# Reading an antibody interface on divalent cation tolerance protein

Near the end of a helix in divalent cation tolerance protein sits a glutamate, ringed by hydrogen-bond donors from the antibody Fv examined here. Every structure and effect below is a prediction, and none rests on a binding measurement.

Target: MIVLVETTASSRDEAERIARLCVERGLAACANIDEVRSIYRWQGEMQEETEFRILLKTARESLDALSALIRTNHSYEEPAILALEVCGGSPSFLAWVKENSRGEGG

Starting Fv: VH: EVQLVESGGGLVQPGGSLRLSCAASGFTISDYYMHWVRQAPGKGLEWVAYISTRSGLTSYADSVKGRFTISADTSKNTAYLQMNSLRAEDTAVYYCAREKLGKPTGLDYWGQGTLVTVSS VL: DIQMTQSPSSLSASVGDRVTITCRASQSVYLFFAWYQQKPGKAPKLLIYSASKLQSGVPSRFSGSRSGTDFTLTISSLQPEDFATYYCQQSLSLRQTFGQGTKVEIK

Computed backbone of the complex, before any changes:
């Protein structure tokens, strides 16, 4: 099973650093990065800012290790990390993601 | 045969500079992180820095950040450690080691080390 | 930085003894963990990677295990060549760290 993992960073440089780390460590097959406008409430006040979203494609069995890698190496103390299960897709692409995101589990 | 050979160590005064080299043979560094790890006389191992030869991603221990720079030249199959503003506490044997990209295989091969002595 | 605390700092043992060394991480490091052996005057040698996987060429008397943040290196029957210092390492963080080492000495 494949999951999509989403997190956000405050700068493009950080988003790219985290994305490269996750792919280079074999815990994500690929990462997509885009600029997003974040709107949310914090301590009773509306907040608006530009952030950079990282969307990672990974095997389900790598989710916990990938989340730990992101959290440990993220500038935010408590970064948003969300996982969405993938219910289907092209078989060759799903296989490619599994092959390139299993990490070293054993 | 895999080999990592460190060079460039020696005696230097505080505030001085040295450049260490780690020449690799028997493999290409292009698919590896290259690391420097040091060991002060009679002490344990202290990780210093690494570089991804693929992306150029680097990381440094707090004790050397801002003073040391790791680099790699894949065309020469060599990693480097530029050490500036050297201090007495930088005295150590400096090992280079490799770590395969894509799998957490640990530092599976180490060089023999080169001694750096910082003394006035 | 993630702190790696080894115990004991040193131990004495006889050939044939079962030896256990532990390493505790200050937070979970999952499988980003390795054990190394170092003999005097030599570079360290990788023994165990990914917490429990035996490196090629390492004798099967060595084994590693993980329970949460606690990691264990076991030598099932100590041999004369196993008298050395052993280090644990985490590689989860960009800033990697070693434990302080455990010296195994002949009794």

Binder residues carry HC (heavy chain) or LC (light chain) and are numbered sequentially along each chain; unlabelled residues belong to the target. The glutamate is E24. The site also takes in its helix from R17 to R25, the adjoining L27, a helix from D64 to N73, and the tail from R102 onward.

Each mutant is compared with the parent sequence, meaning the best design so far.

## CDR-L2 and CDR-H2

The first mutant is LC S50P, at a CDR-L2 serine with no lasting target contact. The change is predicted to destabilize the complex, and the mutant finds no reliable binding position. Lost contacts cannot explain this, but proline restricts the backbone and may distort the loop.

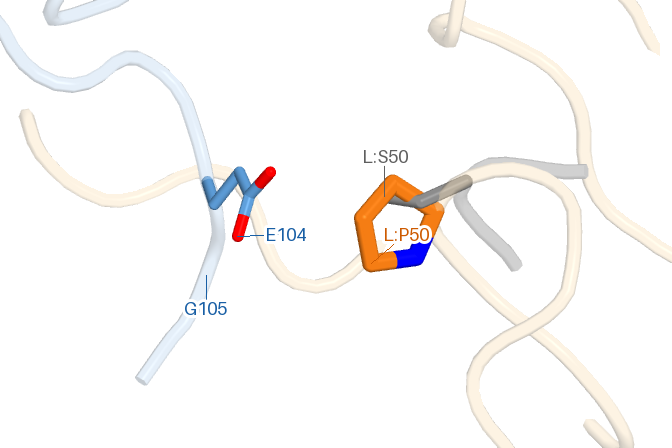
LC S50P near target E104 and G105, with the old side chain gray, the new one orange and target residues blue. The close-ups each come from a single predicted structure, whose polar contacts are dashed; only those that persist from model to model count as bonds in the text.

HC L57F replaces a CDR-H2 leucine that rests against R17 and L21. Predicted binding is weaker, with no dependable docking arrangement. A rigid ring may fit this helix face less well than leucine does.

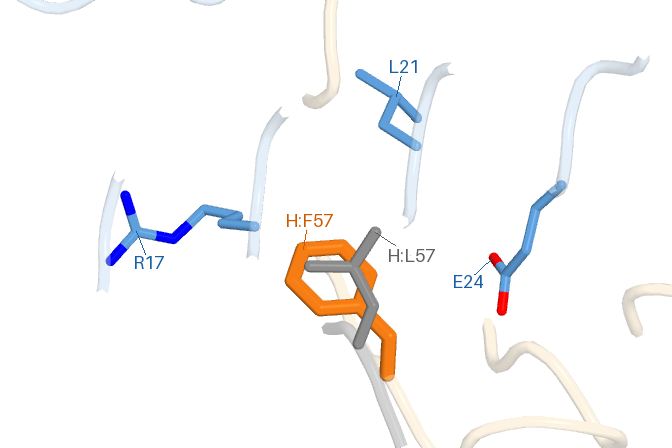
HC L57F with target R17, L21 and E24.

## CDR-H3 and the target's tail

HC K103Y exchanges a lysine that only grazes E104. Predicted binding is much stronger, and this mutant becomes the parent sequence. The tyrosine lies against G103 and E104. Elsewhere, R25 gains a salt bridge to HC E99 and a hydrogen bond to the HC G102 backbone, while losing its bond to LC S91, and HC L101 eases away from E24. A broad ring probably covers the glycine-rich tail better than a flexible lysine.

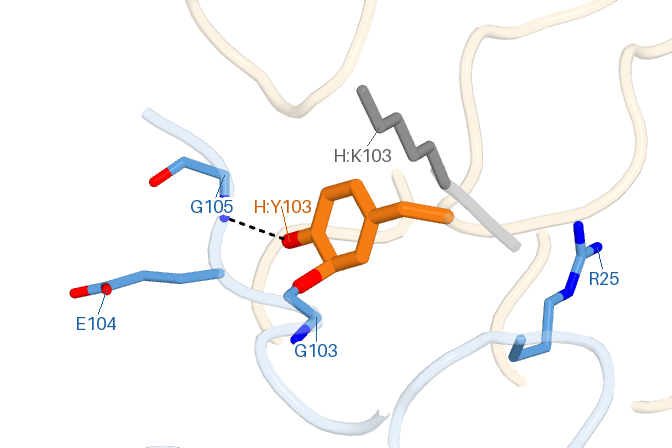
HC K103Y with target R25, G103, E104 and G105.

Two positions along, HC T105Y replaces a threonine that makes no consistent contact. Predicted binding is essentially unchanged, so the parent sequence stays. The ring reaches G105 and the LC S91 bond to R25 returns, but touching the tail's presumably mobile end seems to add little.

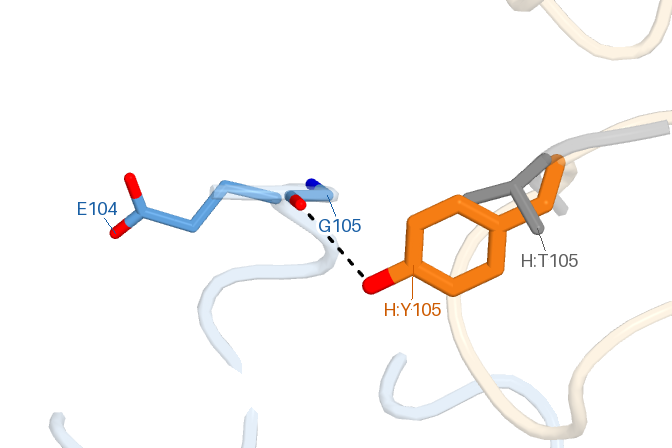
HC T105Y with target E104 and G105.

## Around E24 and R25

HC S52R changes a serine that hydrogen-bonds to E24. It is predicted to destabilize the complex severely, and no convincing pose emerges. Although arginine complements glutamate in charge, it is probably too long for a place where a short hydroxyl already reaches.

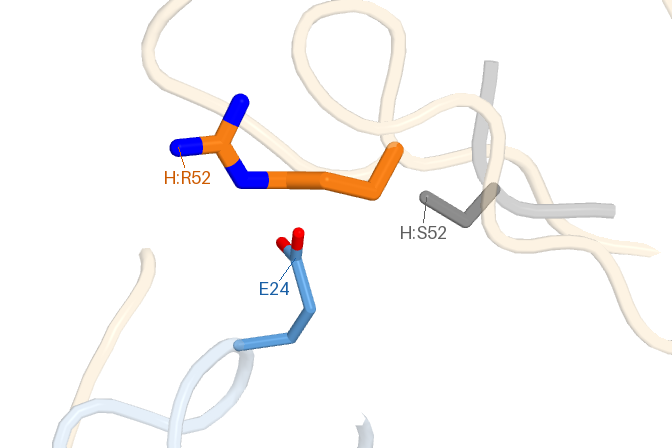
HC S52R with target E24.

In HC G102D, the original glycine uses its backbone to hydrogen-bond with the E24 backbone and with R25. Predicted binding is far weaker, and the Fv has no well-defined placement. Aspartate likely crowds this close approach while bringing negative charge near E24.

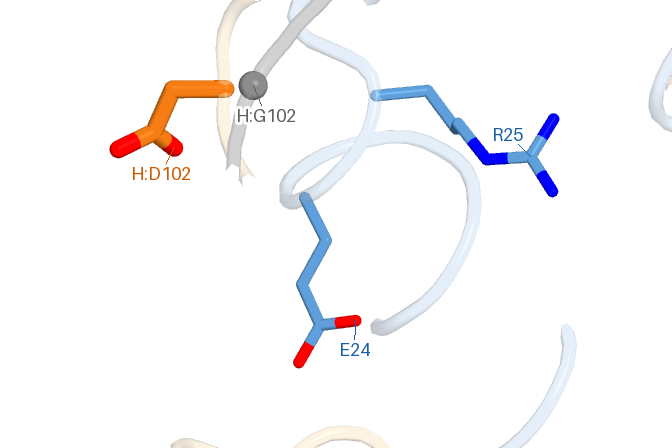
HC G102D with target E24 and R25.

Next door, HC L101K replaces a leucine that now just brushes E24. The mutant is predicted to bind more weakly. Lysine also only brushes E24, forming no salt bridge. The LC S91 bond to R25 returns, but HC G102 loses its bond to R25 and LC L94 loses contact with R17. The position may prefer a nonpolar side chain.

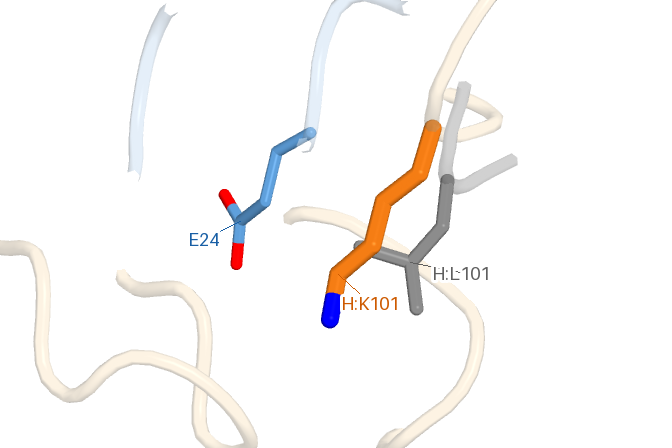
HC L101K with target E24.

HC L101F puts a ring in place of the same leucine, with its glancing E24 contact. Predicted binding holds about level, and leucine is retained. Phenylalanine is equally peripheral, while HC Y33 settles against E24. The HC G102 bond to R25 disappears here too, so that loss alone is unlikely to explain the lysine result; a preference for nonpolar character fits both.

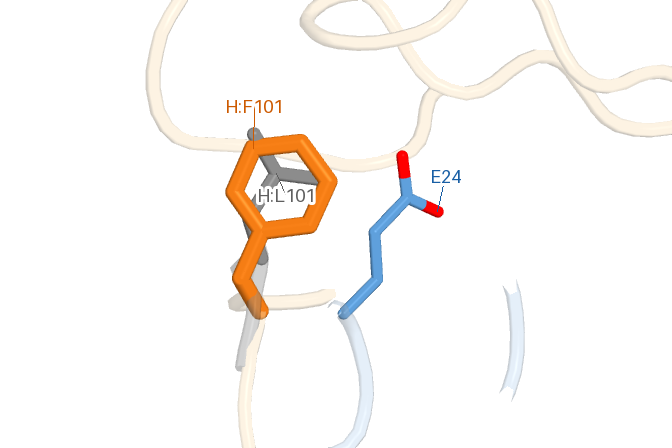
HC L101F with target E24.

The next mutant combines HC Y33F, HC L57I and LC Q96R. In the parent sequence, the tyrosine hydrogen-bonds to E24 and leans on R25, the leucine meets R17 and L21, and the glutamine skims R25. Together they are predicted to destabilize the complex greatly, leaving no trustworthy pose. Removing the hydroxyl and placing a positive charge near R25 are both plausible costs, though no change is isolated.

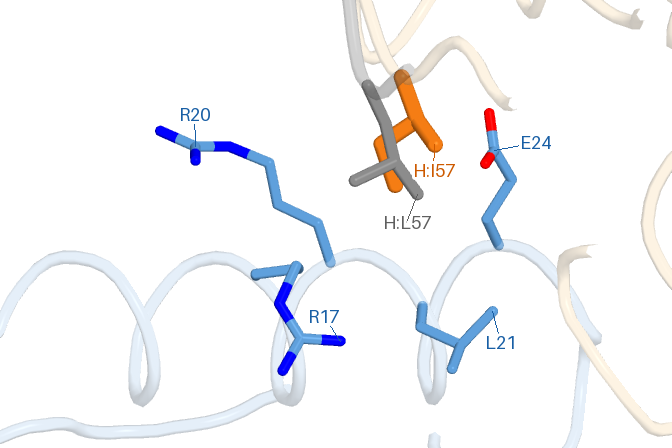
HC L57I, one change in this mutant, with target R17, R20, L21 and E24.

HC G102Y returns to the glycine whose backbone bonds to E24 and R25. Predicted binding is weaker. The tyrosine keeps the backbone bond to E24 and lies against that residue, but the bond to R25 goes. HC Y33 and HC S55 gain contact with E24, and the HC S55 backbone bonds to R20, while HC Y103 leaves G103 and LC L92 leaves T72. Together with the aspartate result, this suggests that a side chain here disturbs the wider fit.

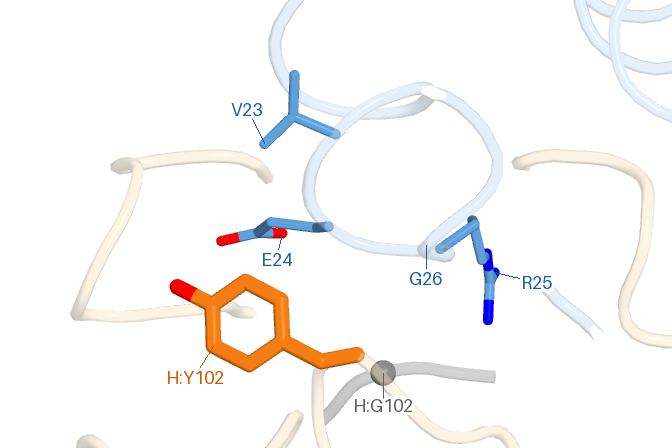
HC G102Y with target V23, E24, R25 and G26.

HC Y33L, HC S52D and LC F32L come together. The two HC residues hydrogen-bond to E24, the tyrosine also touches R25, and the phenylalanine covers R25 and L27. Much weaker binding is predicted, without a credible bound arrangement. Stripping donors from E24 and setting a carboxylate beside it is a likely cause, although the three effects cannot be separated.

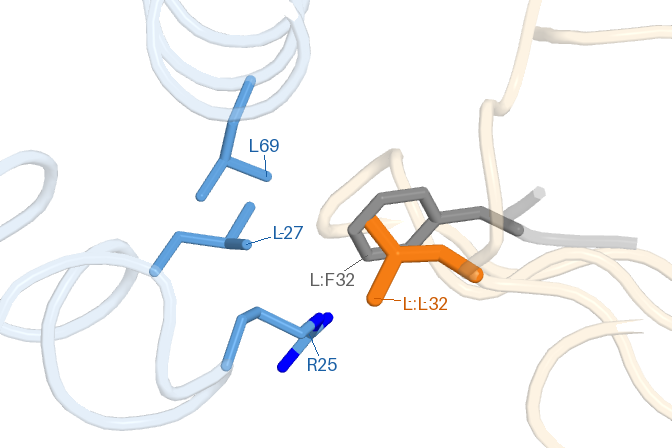
LC F32L, one change in this mutant, with target R25, L27 and L69.

## Where the HC and LC loops meet

Another mutant carries HC Y103Q, LC S93F and LC Q96L. The tyrosine lies along G103 and E104, the serine lightly touches T72 and N73, and the glutamine grazes R25. The set is predicted to destabilize the complex sharply, and its docking is unresolved. Giving up the ring on the tail may contribute, as may either nonpolar replacement in CDR-L3.

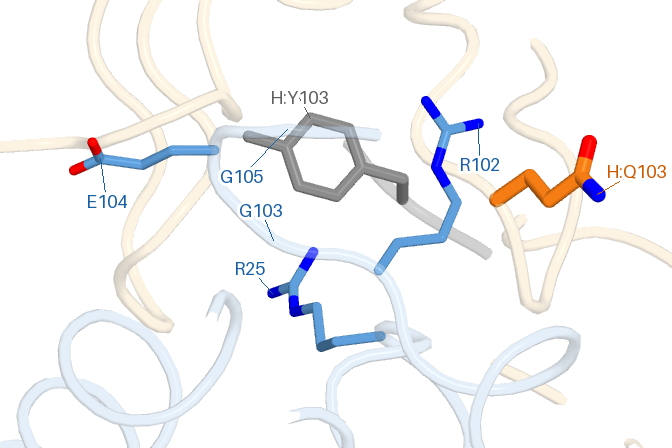
HC Y103Q, one change in this mutant, with target R25 and R102 through G105.

HC T105Y and LC F32L now appear with LC L94M. The threonine has no regular partner, and the phenylalanine covers R25 and L27. The leucine touches R17, L21 and N73, with a backbone hydrogen bond to N73. This combination is predicted to stabilize the complex and becomes the parent sequence.

HC Y105 makes no persistent contact, LC L32 only skims R25 and L27, and LC M94 keeps R17, L21 and the backbone bond. R25 trades its bonds to HC E99 and HC G102 for hydrogen bonds to HC Y33 and HC Y50, and HC Y33 also rests against E24. The LC changes may let R25 settle differently. HC T105Y alone was neutral, but no single change can be credited.

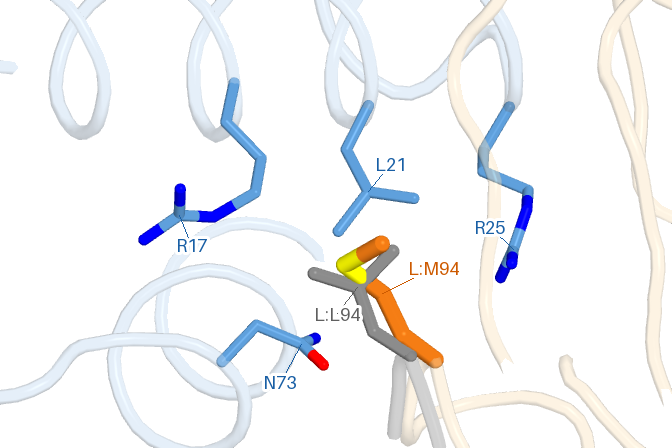
LC L94M, one change in this mutant, with target R17, L21, R25 and N73.

## The rim of the site

HC R54S shortens a CDR-H2 arginine that has only fleeting contact with E24. Predicted binding is stronger, and the change is carried forward. Serine is just as marginal a partner for E24, so contacts do not explain the gain. Removing positive charge near an arginine-rich helix is one possibility.

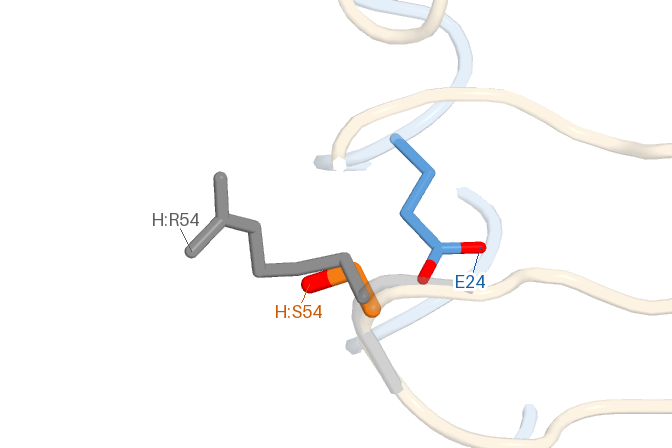
HC R54S with target E24.

HC Y33D, HC Y105E and LC Y30R replace three tyrosines with charged residues. HC Y33 touches and hydrogen-bonds to E24 and R25, HC Y105 now hydrogen-bonds to R102, and LC Y30 lies across D64, A65 and A68. Predicted binding is far weaker, and no pose can be assigned with confidence. The new charges probably cannot replace the ring surfaces, and aspartate may repel E24, but individual costs remain unknown.

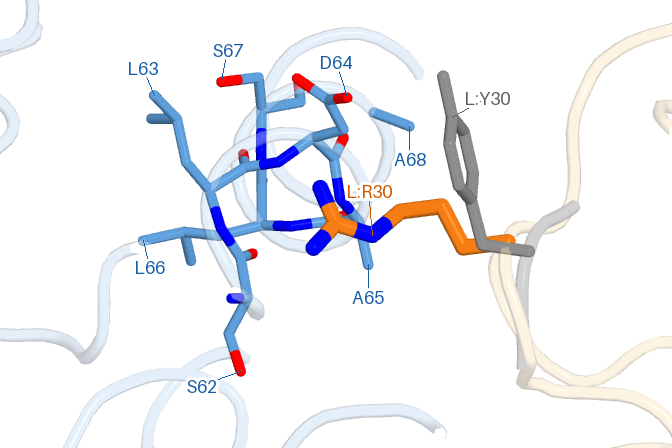
LC Y30R, with the mutant laid onto the earlier design's pose, beside target S62 through A68.

## What the target asks of a binder

The best design carries HC R54S, HC K103Y, HC T105Y, LC F32L and LC L94M. It has a confidently modelled interface and much stronger predicted binding than the start.

Final Fv: VH: EVQLVESGGGLVQPGGSLRLSCAASGFTISDYYMHWVRQAPGKGLEWVAYISTSSGLTSYADSVKGRFTISADTSKNTAYLQMNSLRAEDTAVYYCAREKLGYPYGLDYWGQGTLVTVSS VL: DIQMTQSPSSLSASVGDRVTITCRASQSVYLLFAWYQQKPGKAPKLLIYSASKLQSGVPSRFSGSRSGTDFTLTISSLQPEDFATYYCQQSLSMRQTFGQGTKVEIK

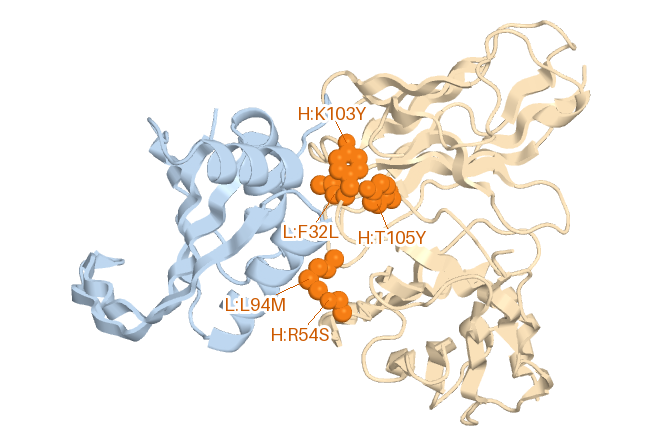
The final complex, with the target pale blue, the binder pale orange and side chains that differ from the start as orange spheres.

The predictions favor neutral hydrogen-bonding groups around E24 and R25: tyrosines at HC 33 and HC 50, serines at HC 52 and HC 55, and glycine at HC 102 for a close backbone approach. HC 101 accepts leucine or phenylalanine, and serine is preferred to arginine at HC 54.

On the tail, the clearest single gain comes from tyrosine at HC 103, which in the final model lies against R102 and hydrogen-bonds to the G103 backbone. HC Y105, LC L31 and a salt bridge from framework LC R66 to E104 complete that patch.

The helix faces are covered by nonpolar surface: HC L57 and LC M94 on the R17 helix, and LC Y30 and LC L92 on the other. The backbones of LC L92 and LC M94 bond to N73, and LC Q27 bonds to T72. Several of these positions were never varied alone, so their roles rest on modelled contacts.

The predictions argue against proline at LC 50, phenylalanine at HC 57, aspartate or tyrosine at HC 102, and positive charge at HC 52 or HC 101, however attractive a salt bridge to E24 may look.